# Side-chain replacements in an antibody Fv directed at an Rpp14/Pop5 family protein

The target is an Rpp14/Pop5 family protein from Candidatus Bathyarchaeota archaeon.

Target sequence: MTHPRKRYLLLELDLDPQEPGDQKIMYTRLIKTLKDLFGEFGLAQIELRSIESKGNLMIVRCRRGREHMVRCAALMLAFMDGKPIKVRTLRVSGTLNSLKRFLNKGSI

Starting heavy chain (HC) and light chain (LC), each numbered sequentially: VH: EVKLEESGGGLVQPGGSMKLSCVASGFSSDKMMYNWVRQSPEKGLEWVAEIFSGGGVYVTYYAESVKGRFTISSDKSKRSVYLQMNNLRAEDTGIYFCSLQIKYDVYWGQGTLVTVSS VL: QAVVTQESALTTSPGETVTLTCRSSTGAVTTGNRVNWVQEKPDHLFTGLIGGKNKQQPGVPARFSGSLIGDKAALTITGAQTDDEAIYFCALNYFNMWVFGGGTKLTVL

Folding the sequences together gives this model.
């Protein structure tokens, strides 16, 4: 059995720096938006995982070929009812290490 | 002044169940992050579980060693957090601490001893 | 899986400055890891000293400070006192999990 290759997305979040729990709120809303747009089967096929966060930056992982679905859902967080969250996709990579370099440079 | 008090520890046989409680007071935040952390001579301090509540969100996370056996929950009206422990093993023996994070400040309770022994 | 490494033991004298370090196996420690420093005294008395963004917690003596030095987190005690003899743990956050170091036993002679 082969495992599909993965893709990593570096997200920039417009969150209150005084509230470390707000990344959990954002990630929960991202999951909900993916379910709303693509259904339970679509979400399962995306295989979204949170990998690492640093300040207002977060690395998530998805199945290869599903990056556009994650980016779409992330963009919609800025236009959803309630308290909108602006999320930008800064980089997409097949390797985690290239994003970690970018994350380390951007956190200080 | 933030205070945390754990209770519910004791002696239990392998395969048994136990529920720990933690009551918190002295704060007024609507975004709260509770953790259970355990201490043993063999492993030192080991994170067990986390619950975050706030902003209309309620999420839980677990250490891999306890997934499927332990359940963290909270009751906001009682300012309480709980740890339901099922299918207990000898390696779960330790002193269990509740901690509360409000923004970047972390507060600790005094712990409750759990002994899993035949 | 991430491993957090601390010195096992350090010895200092009253009035001296001592620095304890905390290293992550996954790379440089940053403010995103929300480093926490916790003091343990007998019997299992845990007191939070330094929270995320190296913020000193309320009521903690000014001699305790947190920082990032190179790739590591650091706890500095400026002017150590005999009652600072304790075990000091650091904890690092990786979004949905915490990892504790093994603790540093500080002796003040």
């Amino acid at each position: 059995m082969t495992h599909p290759r993965k893709r990593y997305l570096l997200l920039e979040l417009d969150l209150d720096p005084q509230e470390p729990g707000d990344q959990k709120i954002m990630y929960t809303r991202l999951i909900k938006t993916l379910k709303d747009l693509f259904g339970e089967f679509g979400l399962a096929q995306i295989e979204l995982r949170s990998i690492e966060s640093k300040g207002n930056l977060m690395i998530v992982r998805c199945r290869r070929g599903r990056e556009h679905m994650v980016r779409c859902a992330a963009l919609m967080l800025a236009f959803m009812d309630g308290k909108p969250i602006k999320v930008r996709t800064l980089r997409v990579s097949g390797t985690l290490n290239s994003l970690k370099r970018f994350l380390n440079k951007g956190s200080i | 002044e933030v205070k945390l008090e754990e209770s519910g520890g004791g002696l239990v046989q392998p395969g048994g169940s136990m529920k720990l409680s933690c009551v918190a007071s002295g704060f007024s935040s609507d975004k709260m992050m509770y953790n259970w952390v355990r201490q043993s001579p063999e492993k030192g301090l080991e994170w067990v579980a986390e619950i975050f509540s706030g902003g209309g969100v309620y999420v839980t996370y677990y250490a891999e060693s306890v997934k499927g056996r332990f359940t963290i929950s909270s009751d906001k009206s009682k300012r309480s957090v709980y740890l339901q422990m099922n299918n207990l093993r000898a390696e779960d023996t330790g002193i269990y601490f509740c901690s509360l994070q409000i923004k970047y400040d972390v507060y600790w309770g005094q712990g409750t001893l759990v002994t899993v022994s035949s | 899986q991430a491993v957090v490494t601390q010195e096992s033991a350090l010895t200092t004298s009253p009035g001296e400055t001592v620095t304890l370090t905390c290293r992550s196996s996954t790379g440089a420690v940053t403010t995103g890891n929300r480093v926490n420093w916790v003091q343990e005294k007998p019997d299992h008395l845990f007191t939070g000293l330094i929270g995320g963004k190296n913020k000193q917690q309320p009521g903690v003596p000014a001699r305790f400070s947190g920082s990032l030095i190179g790739d590591k987190a650091a706890l500095t005690i400026t002017g150590a006192q005999t009652d600072d003899e304790a075990i000091y743990f650091c904890a690092l956050n990786y979004f949905n999990m915490w990892v504790f170091g093994g603790g540093t036993k500080l002796t003040v002679l």

Every structure and outcome described here is a computed prediction, not a laboratory measurement.

## 1. LC F95H/N96F

LC F95H/N96F, in CDR-L3, is predicted to weaken binding. Originally, LC F95 rests against target Y27 and S50 and hydrogen-bonds through its backbone to target K24, while LC N96 only grazes the surface. The variant cannot be placed reliably, so its contacts offer no explanation. The starting sequence remains the working design.

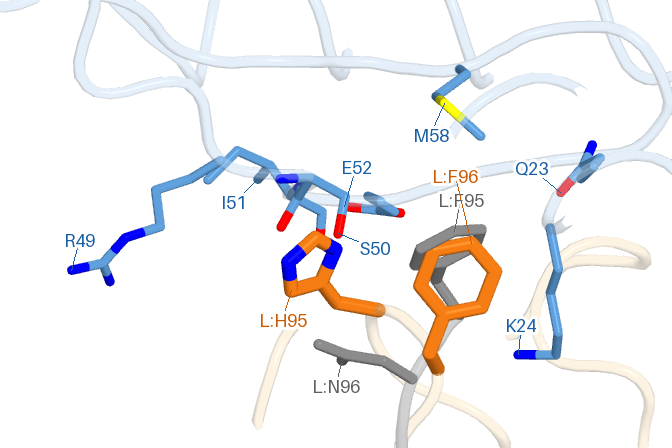
LC F95H/N96F overlaid on the earlier pose near target K24 and S50, with old side chains gray, new ones orange and target residues blue. In every panel, a dashed line is a polar contact in that particular model; the description keeps to bonds found in a majority of the models.

## 2. HC M33E and LC R34Y

HC M33E with LC R34Y is predicted to strengthen binding greatly, and both enter the working design. LC R34 holds a positive charge near target K24; the tyrosine removes it and extends packing from target P20 to Q18 and E19. HC E33 gives up methionine's contact with target K24 and only brushes P20. Elsewhere, new salt bridges join HC K31 to target E19 and LC K53 to target D16. Relieved repulsion and broader packing plausibly contribute, though neither replacement is tested alone.

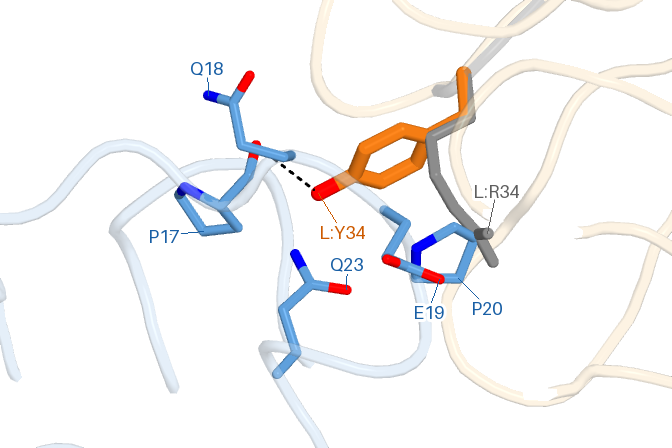
LC R34Y beside target Q18, E19 and P20, with the old binder overlaid on the new pose.

## 3. HC E33L/F52Y

The predicted effect of HC E33L/F52Y is strongly negative, and the pair is discarded. It removes a charge near target P20 and adds a hydroxyl to the ring lying on target G21 and I25. No dependable pose emerges to show which matters.

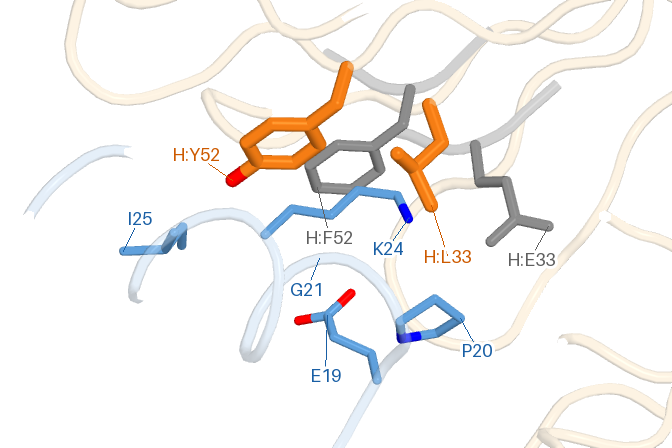
HC E33L/F52Y near target P20, G21, K24 and I25.

## 4. HC K31R/F52P

HC K31R/F52P is far inferior by the score and is dropped. HC K31 forms salt bridges with target E19 and D22. Arginine preserves that charge, whereas proline removes the aromatic ring of HC F52 and constrains the backbone. Proline seems the likelier cause, but the variant's placement is uncertain.

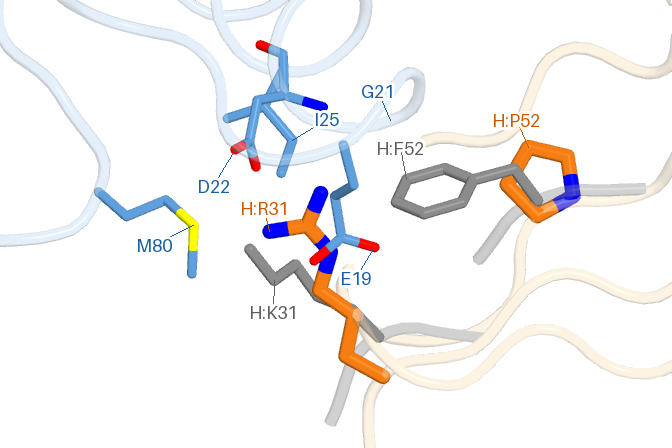
HC K31R/F52P overlaid on the earlier pose near target E19, D22 and I25.

## 5. LC G27A

LC G27A is predicted to weaken binding and is not kept. This CDR-L1 glycine has no stable contact, and alanine only skims target K54 and N104. The contacts do not explain the loss.

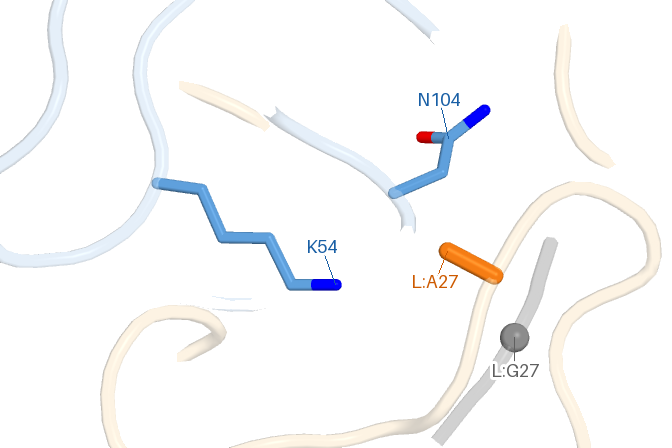
LC G27A near target K54 and N104.

## 6. HC G54M/K103R

For HC G54M/K103R, the predicted effect is strongly negative, so the working design stands. HC G54 sits just within reach of target I25, and HC K103 lies against target Q18. Methionine may crowd the target helix, although the model settles on no clear arrangement.

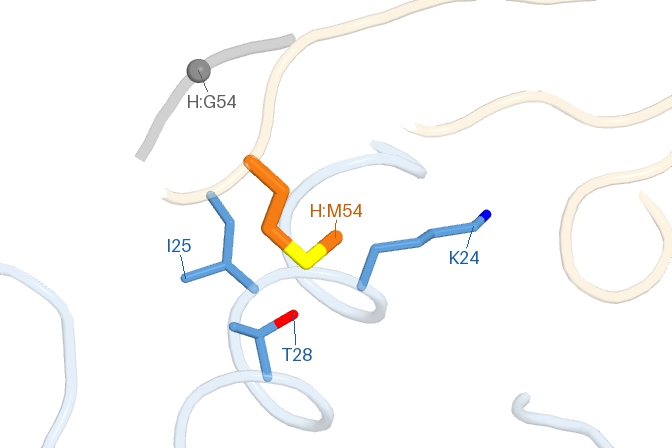
HC G54M overlaid on the earlier pose near target K24, I25 and T28.

## 7. HC G56S and LC Y34F

HC G56S with LC Y34F is inferior by the score and is set aside. Phenylalanine still covers target Q18 to P20 and adds P17, while serine scarcely reaches target K32. The binder shifts, and HC Y104 loses its hydrogen bond to target Q18. Either the missing tyrosine hydroxyl or the loss of glycine's flexibility could be responsible.

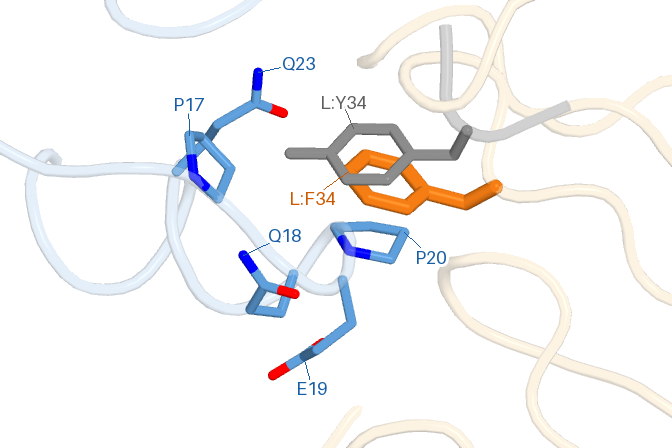
LC Y34F beside target P17, Q18, E19 and P20.

## 8. HC G55Y/Q101P

HC G55Y/Q101P is predicted to weaken binding sharply and is rejected. Both original contacts are marginal: HC G55 with target I25 and R29, and HC Q101 with target P20. The variant has no trustworthy pose, perhaps because a bulky ring or a rigid proline distorts its loop.

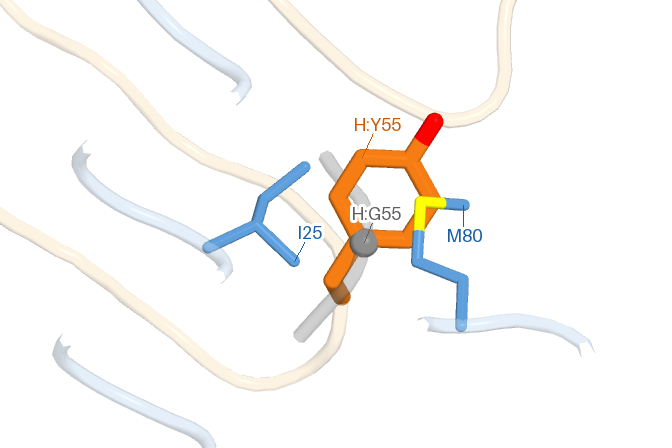
HC G55Y overlaid on the earlier pose near target I25 and M80.

## 9. HC K31G

HC K31G has a strongly negative predicted effect, and lysine stays. Glycine loses the salt bridges to target E19 and D22 and makes no lasting contact. The binder moves, bringing CDR-H2 into new contacts with target Y27 and T28, but these apparently cannot compensate for the lost charge pairing.

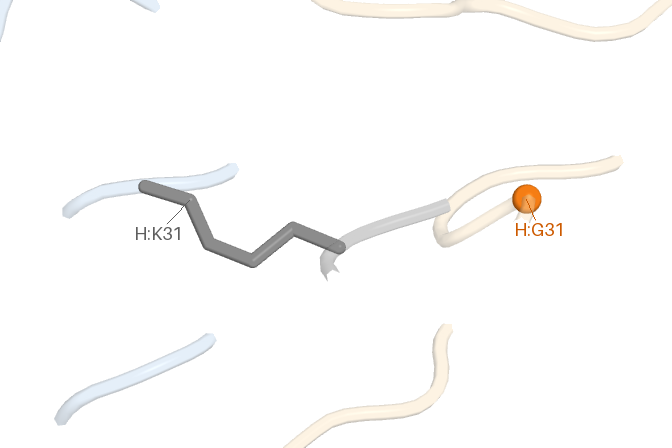
HC K31G, with the old binder overlaid on the new pose and no target residue close enough to draw.

## 10. LC F95L

By the score, LC F95L is inferior, so phenylalanine is retained. LC F95 contacts target K24, E52 and S53, with a backbone hydrogen bond to K24; leucine meets only target S50. Hydrophobicity alone seems insufficient where a broad ring can span both helix and strand.

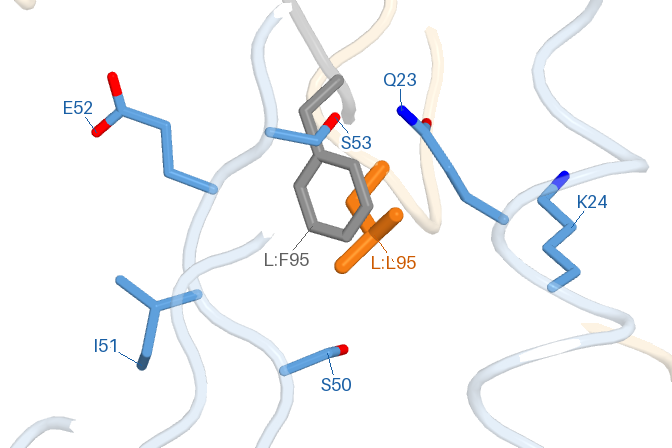
LC F95L near target K24, S50, E52 and S53.

## 11. LC Y34M/F95Q

LC Y34M/F95Q is predicted to weaken binding greatly and is abandoned. Of tyrosine's partners, methionine keeps only target P20, while glutamine trades the phenylalanine contacts for packing on target I51 and a hydrogen bond to its backbone. As the pose changes, LC K53 loses its bonds to target D16 and P17. The two rings may together hold the light chain in place.

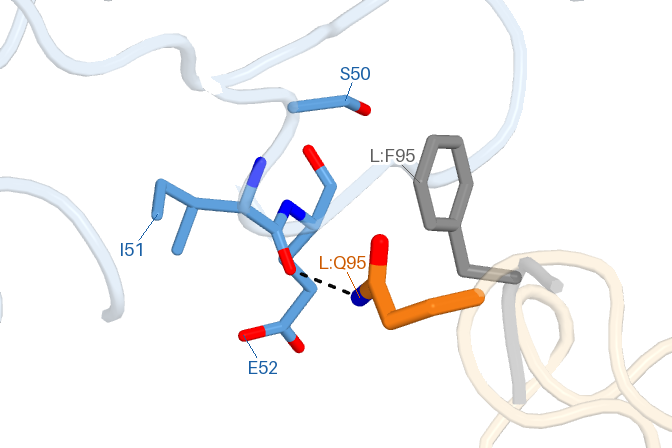
LC F95Q near target S50, I51 and E52, with the old binder overlaid on the new pose.

## 12. HC G56F/Y104E

HC G56F/Y104E is far inferior by the score and is not adopted. HC Y104 lies against target Q18 and hydrogen-bonds to it, while HC G56 grazes target T28. In the shifted complex, neither new residue holds a contact. Glutamate may also be ill suited to a target loop carrying D16 and E19, though its effect is not isolated.

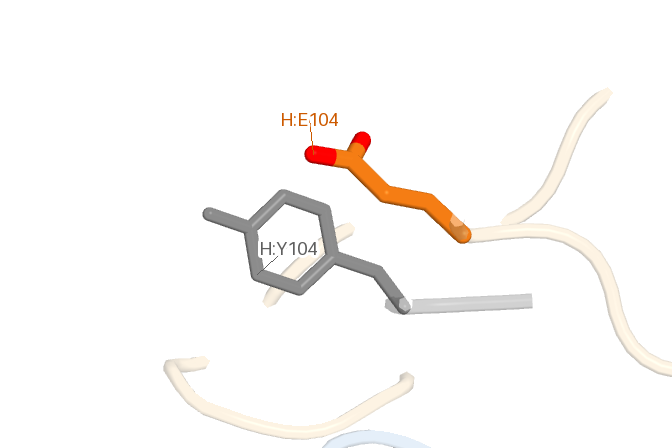
HC Y104E, with the old binder overlaid on the new pose and no target residue close enough to draw.

## 13. HC V57A

HC V57A is predicted to strengthen binding and joins the working design. Valine contacts target K24, I25 and T28; after a shift in pose, alanine sits further along the helix, on T28 and I31. HC F52 gains packing on target T28, HC G54 a backbone hydrogen bond to it, and HC V59 contact with target Y27, although HC Y104 loses its hydrogen bond to target Q18. The smaller side chain probably lets CDR-H2 settle closer. The same three gains appear in trial 9, but here the HC K31 salt bridges survive.

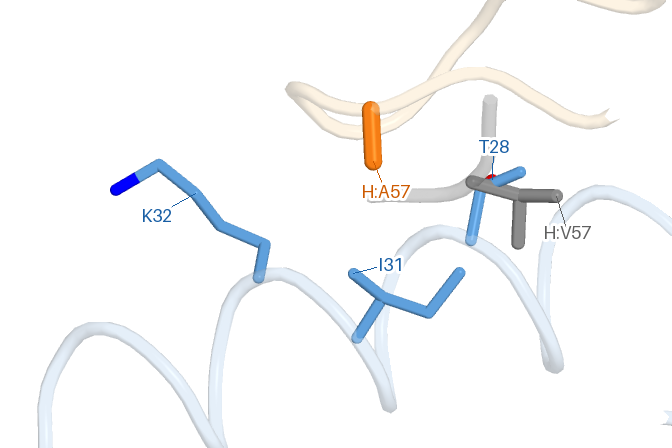
HC V57A near target T28, I31 and K32, with the old binder overlaid on the new pose.

## 14. HC K31L

The predicted effect of HC K31L is negative, and it is not carried forward. Leucine preserves packing on target I25 but loses target G21 and both salt bridges. Together with the glycine result, this suggests that the position needs charge as well as bulk.

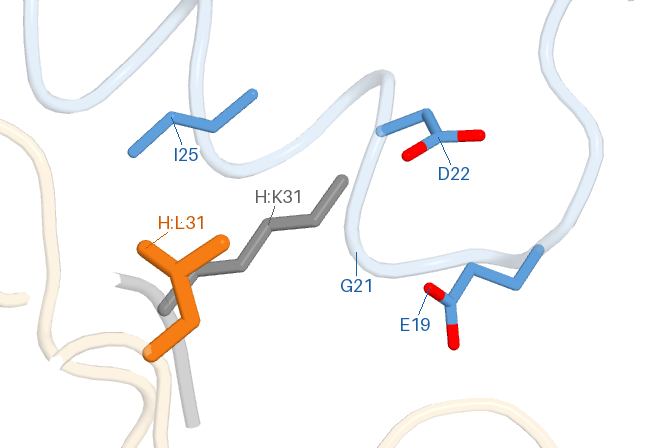
HC K31L near target E19, G21, D22 and I25.

## 15. HC F52G and LC G52D

Combining HC F52G with LC G52D is predicted to weaken binding severely, leaving the working design unchanged. The first removes a ring covering target G21, K24, I25 and T28; the second puts an acid near target E19. Either could be harmful, and the pose is too uncertain to interpret.

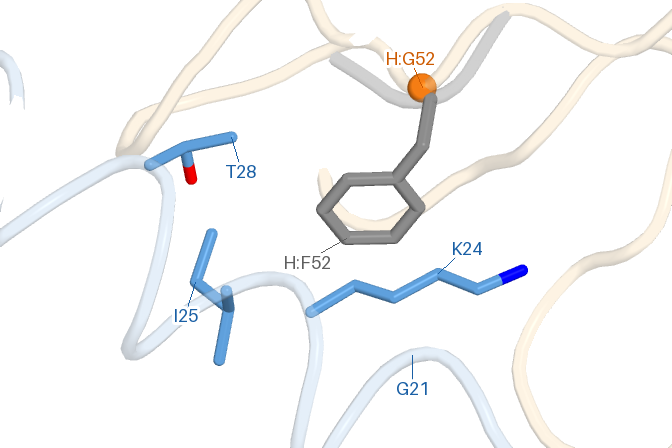
HC F52G overlaid on the earlier pose near target G21, K24, I25 and T28.

## 16. HC G54V/G56P

HC G54V/G56P is far inferior by the score and is discarded. Valine contacts target I25 and proline target K32, but the backbone hydrogen bond from HC G54 to target T28 disappears. The binder shifts, pulling LC Y34 off target Q18 and E19. Reshaping this glycine-rich loop appears to disturb even distant contacts.

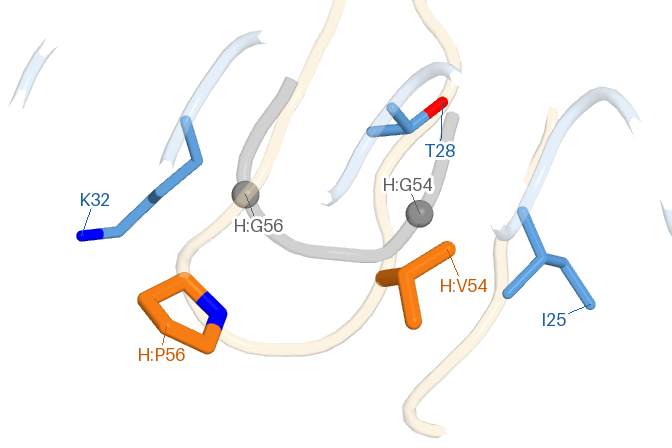
HC G54V/G56P near target I25, T28 and K32.

## 17. HC G54Y

HC G54Y has a strongly negative predicted effect and is rejected. Tyrosine reaches target I25 and R29, but target T28 loses both the backbone hydrogen bond and its contact with HC V59. Bulk here probably prevents close approach, consistent with the methionine and valine variants.

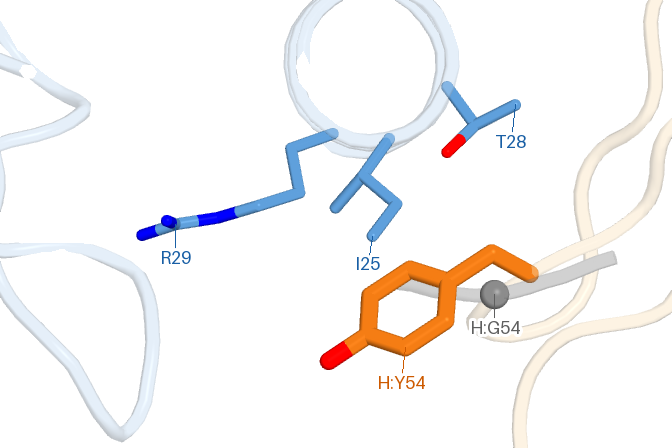
HC G54Y near target I25, T28 and R29.

## The final design and what the target favors

The best design carries HC M33E/V57A and LC R34Y. It is far superior to the start by the score, and its interface is predicted with confidence.

Final sequence: VH: EVKLEESGGGLVQPGGSMKLSCVASGFSSDKMEYNWVRQSPEKGLEWVAEIFSGGGAYVTYYAESVKGRFTISSDKSKRSVYLQMNNLRAEDTGIYFCSLQIKYDVYWGQGTLVTVSS VL: QAVVTQESALTTSPGETVTLTCRSSTGAVTTGNYVNWVQEKPDHLFTGLIGGKNKQQPGVPARFSGSLIGDKAALTITGAQTDDEAIYFCALNYFNMWVFGGGTKLTVL

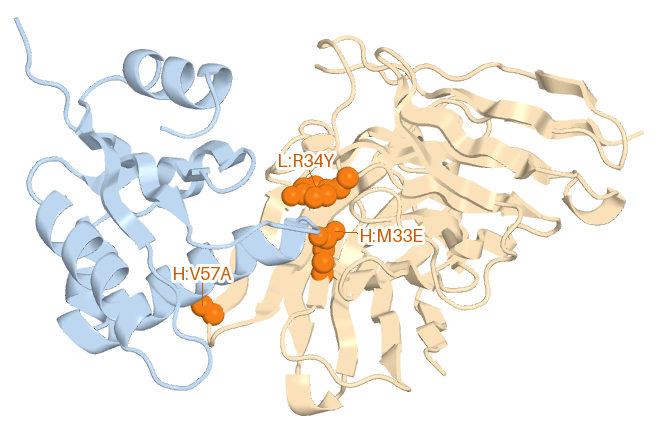
The final complex, with the target pale blue, the binder pale orange and side chains that differ from the start as orange spheres.

The predictions favor complementary charges: HC K31 against target E19 and D22, LC K53 against target D16, and HC E33 and E50 against target K24, with which both form salt bridges in the final model. They also favor aromatic rings at three sites: HC F52 on the target helix, LC Y34 on the target's Q18 to P20 loop, and LC F95 on its S50 to S53 strand. LC N93 and W98 complete the packing around target P20.

Near target T28, small residues are preferred, with glycine at HC 54 and alanine at HC 57. The predictions argue against enlarging or stiffening the CDR-H2 glycines, removing the interface rings or the charge at HC 31, and leaving a positive side chain at LC 34 beside target K24.